# Mutating a minibinder against a PadR domain

The target is a PadR N-terminal domain-containing transcription regulator from Bacillales. Its site combines two helical segments, neighbouring loops and a stretch of strand. The binder has 63 residues in three helices.

Target sequence: MDRTSLIKGHLEMCVLSILSKKKSYGYEIMKELEVHNLKLKGVGSIYPILTKLKIQEWVNTYQEVTDSGKVRIYYEINENGKIRLEKKINEWLELQSDIQTLLKSGLKGDLLK

Starting binder: SRFDELTGDEQYFYHVVEQHQGPDAAEEYADWYLEEARPNAPSREAMDAAARRFIDRVEAEDQ

The predicted pose of the binder on its target:
Amino acid sequence: MDRTSLIKGHLEMCVLSILSKKKSYGYEIMKELEVHNLKLKGVGSIYPILTKLKIQEWVNTYQEVTDSGKVRIYYEINENGKIRLEKKINEWLELQSDIQTLLKSGLKGDLLK
Amino acid sequence: SRFDELTGDEQYFYHVVEQHQGPDAAEEYADWYLEEARPNAPSREAMDAAARRFIDRVEAEDQ
């Protein structure tokens, strides 16, 4: 199962959290998600997320040039992004708690008998 | 620019590369894709894999 489909609508929160620790670029962000078992289906999945974050003004971007002369587009969370991140974390925790309560009240009761 | 030789889905991944590594890299990707990768990229998933291979190659060169 694609684990990222389970958190649809909250993957932006995960990316903002990565960026809250340090500025980063798309490839690096994708690799960090994989470390947490949130492997994206492909590179086509990360860049629409980053584009939305930029359009919403939750991040700023700038260019760096690598040693080989290639360009990287870096993303850096801004104050609006930090506010958004906090809001999304709270929404996620509430959702998680509500779903967990529902599941425990039905299935767990049957299994404990 | 070889962008106009790409189909809609192929143009999408051109822009993915552009957003990652800028317009010069996107043109390199288009050249490479049309000459080498296109015959093995009949689906959107295969096009994504081709773009990823290109991006991975560039990242490896910078390490």
């Amino acid at each position: 199962m694609d684990r990222t489909s389970l958190i649809k609508g909250h993957l932006e929160m995960c990316v903002l959290s990565i960026l809250s620790k340090k500025k980063s670029y798309g490839y690096e962000i994708m690799k960090e998600l994989e470390v947490h078992n949130l492997k994206l289906k492909g590179v086509g999945s990360i860049y629409p997320i980053l584009t939305k974050l930029k359009i919403q003004e939750w991040v700023n971007t700038y260019q760096e040039v690598t040693d080989s002369g290639k360009v990287r587009i870096y993303y850096e969370i801004n104050e609006n992004g930090k506010i958004r991140l906090e809001k999304k974390i709270n929404e996620w925790l509430e959702l998680q708690s509500d779903i967990q309560t529902l599941l425990k009240s039905g299935l767990k009761g049957d299994l404990l008998k | 620019s070889r962008f106009d030789e790409l189909t809609g889905d192929e143009q999408y991944f051109y822009h993915v590369v552009e957003q990652h590594q800028g317009p010069d890299a996107a043109e390199e990707y288009a050249d490479w894709y049309l000459e080498e990768a296109r015959p093995n990229a009949p689906s959107r998933e295969a096009m994504d894999a081709a773009a990823r291979r290109f991006i991975d190659r560039v990242e490896a060169e910078d390490q």

No experiment stands behind the structures or binding outcomes here; all are computed. Each design mutates the best binder so far, called the reference. Mutations always refer to the binder.

## Y12Q

The interaction made by the Y12Q variant is predicted to lose strength against the reference. Y12, in helix 1, hydrogen-bonds to the backbone of target G44. Glutamine could also donate a hydrogen bond, but the variant cannot be placed reliably.

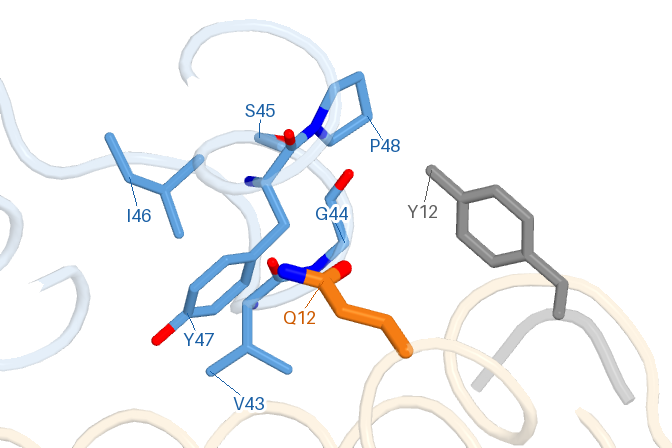
Y12Q overlaid on the reference pose near target G44 and Y47, with the old side chain gray, the new orange and target residues blue. Each close-up shows one of several predicted models, with close polar atoms joined by dashes; some don't hold up in repeat predictions, and the text doesn't count them.

## Q19A

On this prediction, Q19A would make binding stronger. In helix 1, Q19 lies against target Y47 and hydrogen-bonds to T51. Alanine instead makes a backbone hydrogen bond with target G26, while binder H20 gains one with Y27. The smaller residue may let the helix settle closer. Q19A is carried forward.

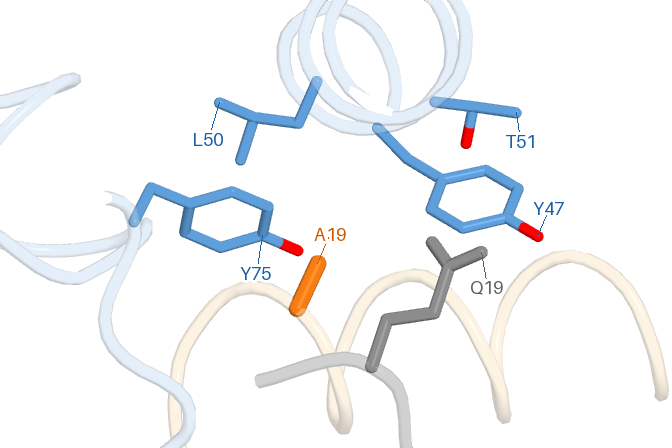
Q19A beside target Y47, L50 and T51.

## Y12A

For the Y12A variant, predicted binding deteriorates sharply, with no dependable pose. Alanine can supply neither the hydrogen bond to target G44 nor the ring that now rests on Y47.

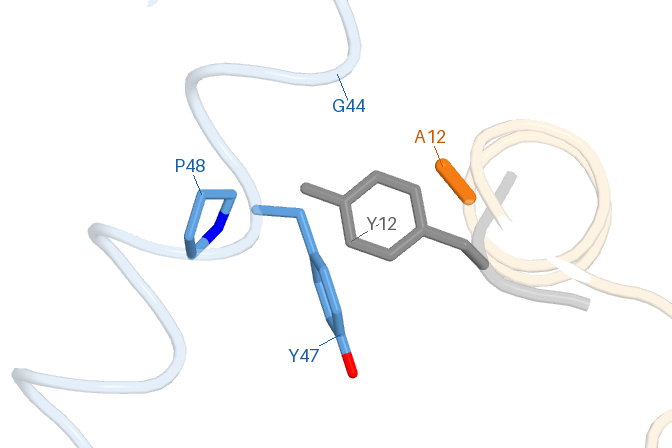
Y12A overlaid on the reference pose near target G44 and Y47.

## H20E

The modelled interaction of the H20E variant loses much of its strength, and its placement is uncertain. H20, in helix 1, nestles among target G26, Y27, M30, V43 and I46. This largely nonpolar pocket probably accommodates a carboxylate poorly.

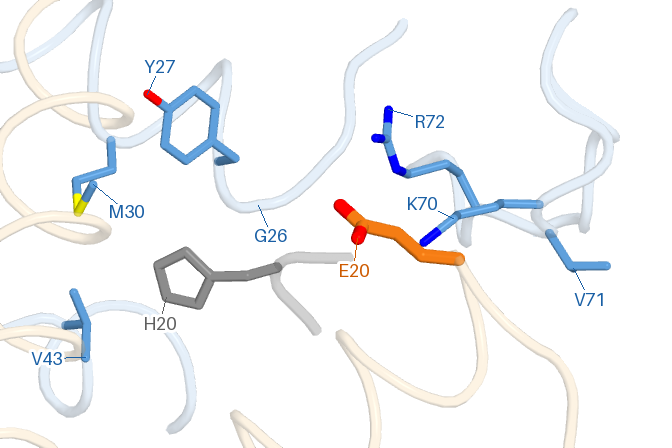
H20E overlaid on the reference pose near target Y27, M30 and V43.

## R52P

On this prediction, R52P would make binding far weaker. R52 touches target V43 and sits near the like charge of K39. Proline removes that charge but may distort helix 3, and no reliable complex emerges.

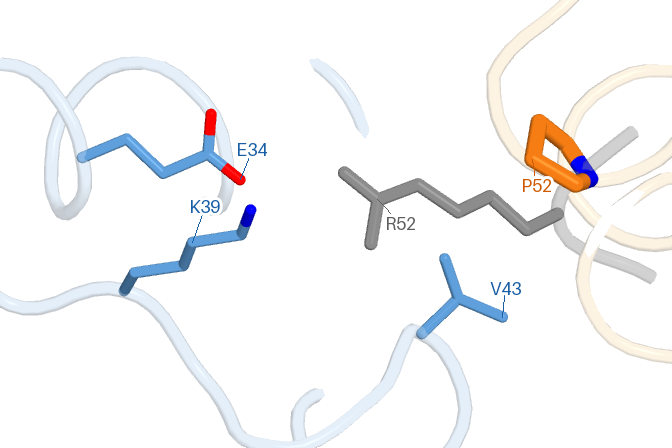
R52P overlaid on the reference pose near target K39 and V43.

## Q21E

For the Q21E variant, predicted binding improves. Q21, in helix 1, only grazes target Y27, V71 and R72, whereas glutamate forms a salt bridge with R72. This pairing apparently outweighs losses elsewhere, including binder E28's bridge to target K70. Q21E joins the reference.

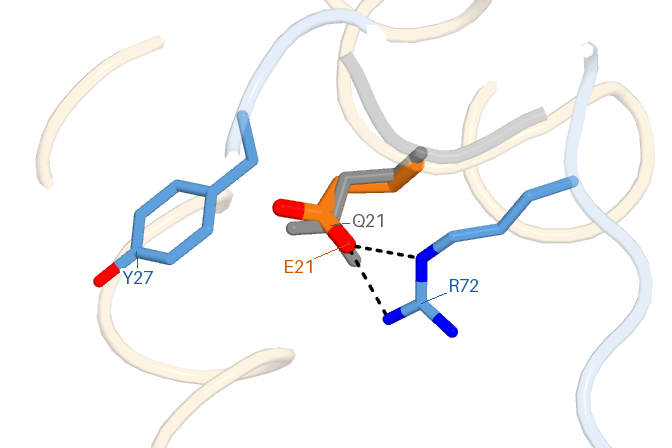
Q21E beside target Y27 and R72.

## E21R

The E21R variant's computed interaction is much weaker than the reference's. The salt bridge gives way to two neighbouring positive charges, a likely source of repulsion from target R72. Binder A19 also loses its hydrogen bond to target G26.

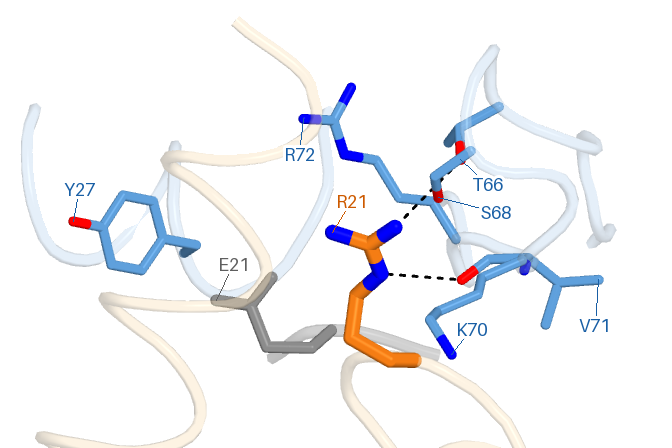
E21R beside target K70 and R72.

## E18G, E21K and V58F

Together, E18G, E21K and V58F are predicted to make binding far weaker, leaving the pose unresolved. In the reference, E18 contacts target I73, E21 pairs with R72, and V58 in helix 3 brushes R72. Lysine repeats the charge reversal, but its share of the loss cannot be separated.

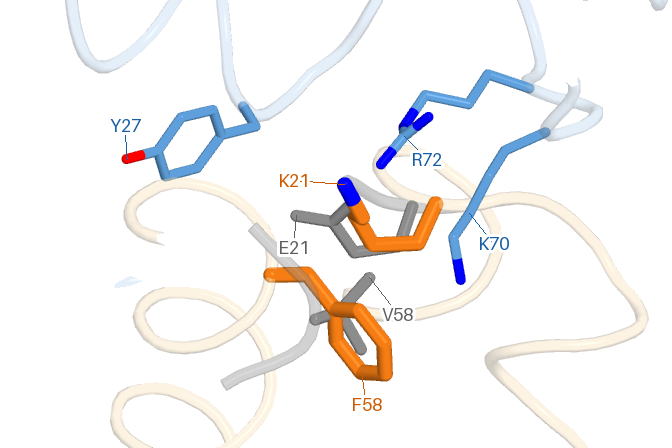
E21K and V58F overlaid on the reference pose near target K70 and R72.

## P23M

For the P23M variant, modelled binding deteriorates. P23, in helix 2, sits against target V71 and I73, while methionine keeps only a glancing contact with V71. The compact ring seems to fit this strand better, although the variant gains hydrogen bonds through binder H20.

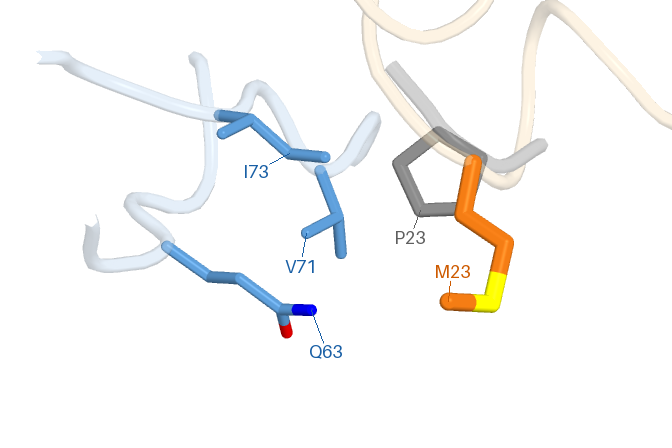
P23M beside target V71 and I73.

## D48E, R52N and E59L

The variant combining D48E, R52N and E59L is predicted to lose considerable strength, and its pose is doubtful. In the reference's helix 3, D48 hydrogen-bonds to the backbone of target V43 and G44, R52 touches V43, and E59 bonds with Y25 and R72. Leucine cannot make those polar bonds, but no single mutation can be blamed.

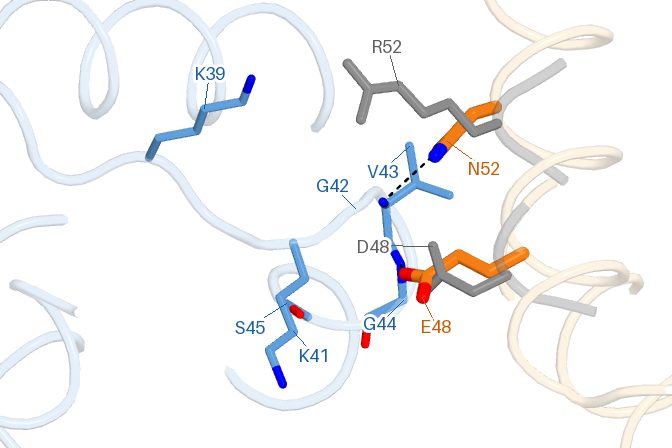
D48E and R52N near target K39, V43 and G44.

## E18Q

On this prediction, E18Q would make binding much weaker, with no trustworthy placement. E18, in helix 1, only rests against target I73, which does not explain why a similarly sized amide fares so poorly.

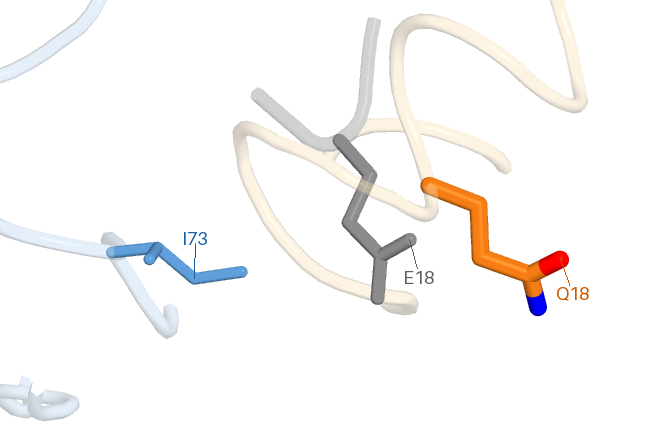
E18Q beside target I73.

## D48S

For the D48S variant, computed binding falls steeply. Aspartate lies against target G42 and hydrogen-bonds to the backbone of V43 and G44, whereas serine scarcely reaches them. Backbone amides probably favor the longer, charged acceptor.

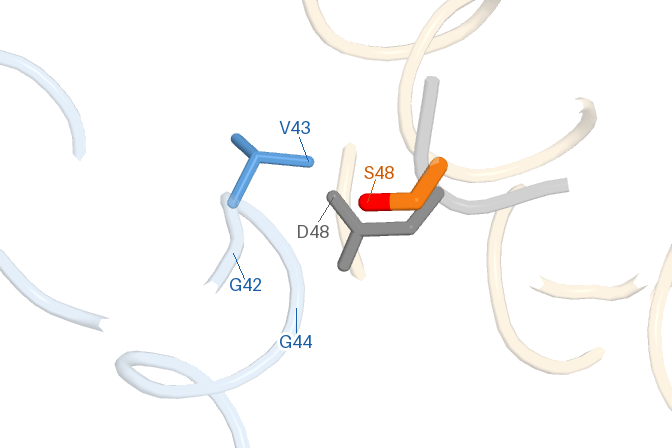
D48S beside target G42, V43 and G44.

## H20W

The interaction made by the H20W variant is predicted to weaken greatly. Tryptophan touches the same pocket residues as histidine, but binder V16, E18 and A19 lose contacts with target G44, I73 and G26, respectively. The larger ring may displace helix 1.

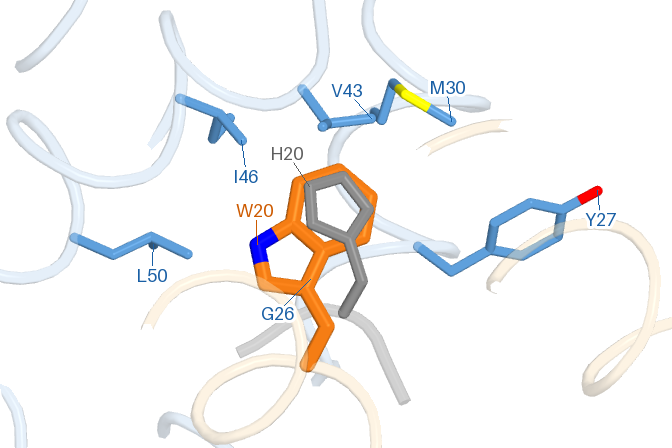
H20W among target Y27, M30, V43 and I46.

## V16I

On this prediction, V16I would make binding weaker. Both side chains meet target V43, G44 and Y47 from helix 1. Binder H20 gains hydrogen bonds, but Y12 loses its bond to target G44, suggesting that the extra carbon shifts the fit.

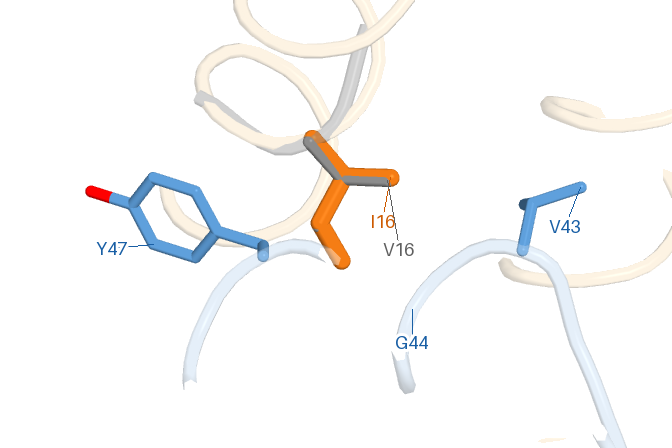
V16I beside target V43, G44 and Y47.

## Y12F, H20M and I55L

With Y12F, H20M and I55L together, predicted binding improves. F12 lacks the hydroxyl that bonded to target G44 but lies against G44 and Y47. M20 occupies histidine's pocket and adds backbone hydrogen bonds with target G26 and Y27. In helix 3, L55 preserves isoleucine's contacts with target Y27 and V43. Binder A19 and E21 gain hydrogen bonds to target Y75 and I73, respectively. All three mutations are kept, though this comparison cannot divide the credit.

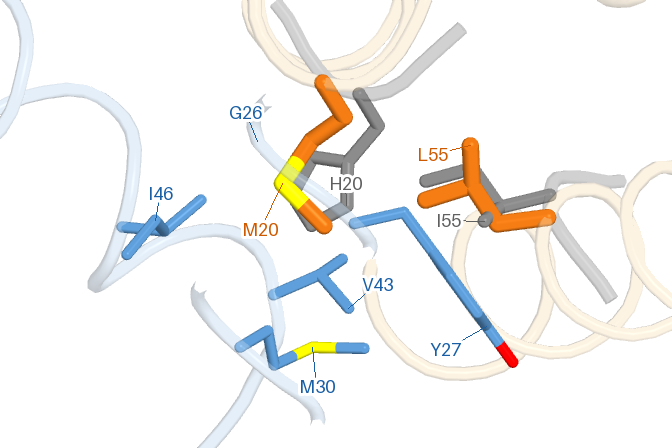
H20M and I55L near target Y27, M30 and V43.

## M20H

The M20H variant's modelled interaction loses substantial strength against the new reference. Histidine hydrogen-bonds to the backbone of target Y27 and V43, but binder E21 loses its backbone bond with target I73. This reversal isolates methionine's value in the present background: a flexible, nonpolar chain seems to suit the pocket better than a polar ring.

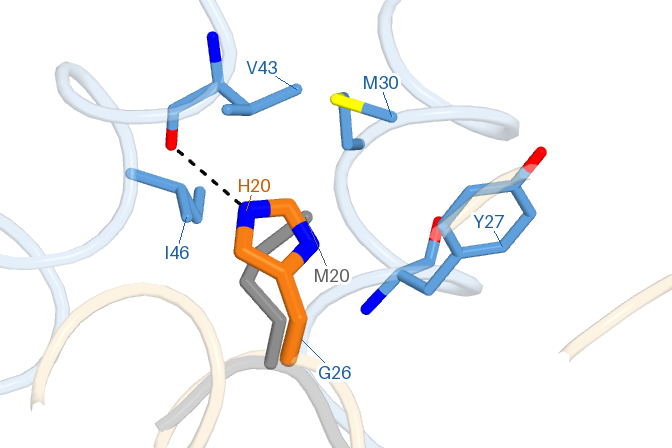
M20H among target Y27, M30 and V43.

## R52H

On this prediction, R52H would leave binding about the same. Arginine now touches target M30 and V43 and pairs with E34, but lies near positive K31 and K39. Histidine retains only the V43 contact, so lost attraction and relieved repulsion may cancel. The reference keeps R52.

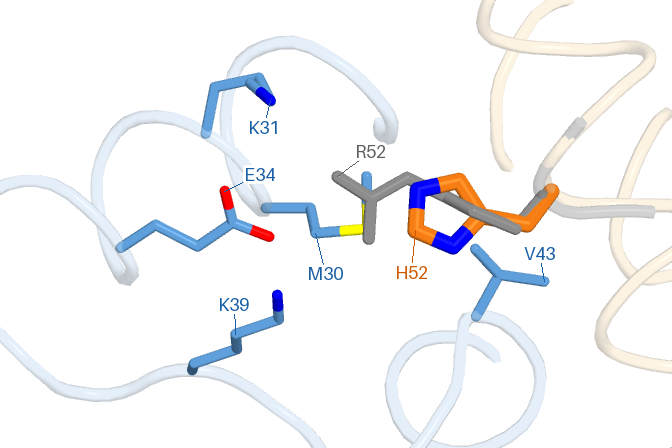
R52H near target K31, E34, K39 and V43.

## D62Q

For the D62Q variant, predicted binding deteriorates markedly, and the complex is uncertain. D62, at the end of helix 3, forms a salt bridge with target R72. Neutral glutamine cannot, which plausibly accounts for the loss.

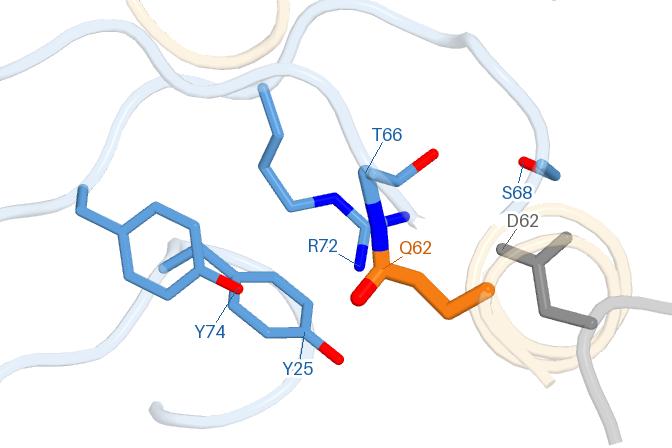
D62Q near target T66, S68 and R72.

## The resulting design

The best design carries Y12F, Q19A, H20M, Q21E and I55L. Its interface is modelled with confidence, and it is predicted to bind far better than the starting binder.

Final binder: SRFDELTGDEQFFYHVVEAMEGPDAAEEYADWYLEEARPNAPSREAMDAAARRFLDRVEAEDQ

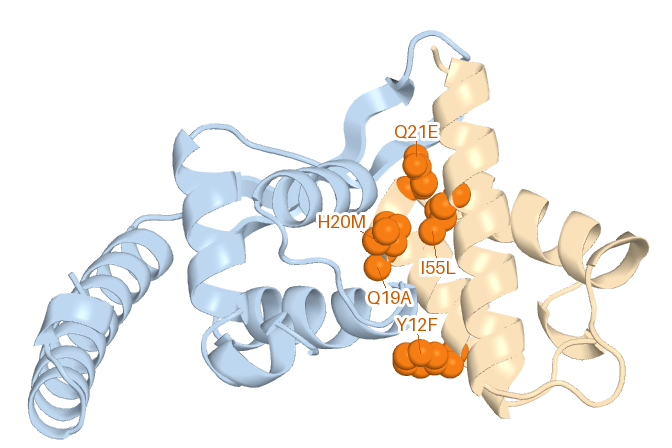
The final complex, with the target pale blue, the binder pale orange and side chains that differ from the start as orange spheres.

## What the target wants

The predictions favor a closely fitted, mostly nonpolar core. Binder position 20 does best with methionine among target G26, Y27, M30 and I46. Around target Y47, the preference is for an aromatic ring at binder position 12, valine at 16 and a small residue at 19. Binder P23 suits the strand at target V71 and I73, while L55 covers target Y27 and V43.

Acidic side chains appear to secure the edges. Binder D48 accepts hydrogen bonds from the backbone of target V43 and G44, while binder E21, E59 and D62 surround target R72, although E59 is never tested alone. Binder position 18 prefers glutamate to glutamine for unclear reasons, and 52 accepts arginine or histidine.

The predictions argue against positive charge facing target R72, an acid or bulky ring at binder position 20, proline at 52, loss of the ring at 12, and neutral replacements for D48 or D62.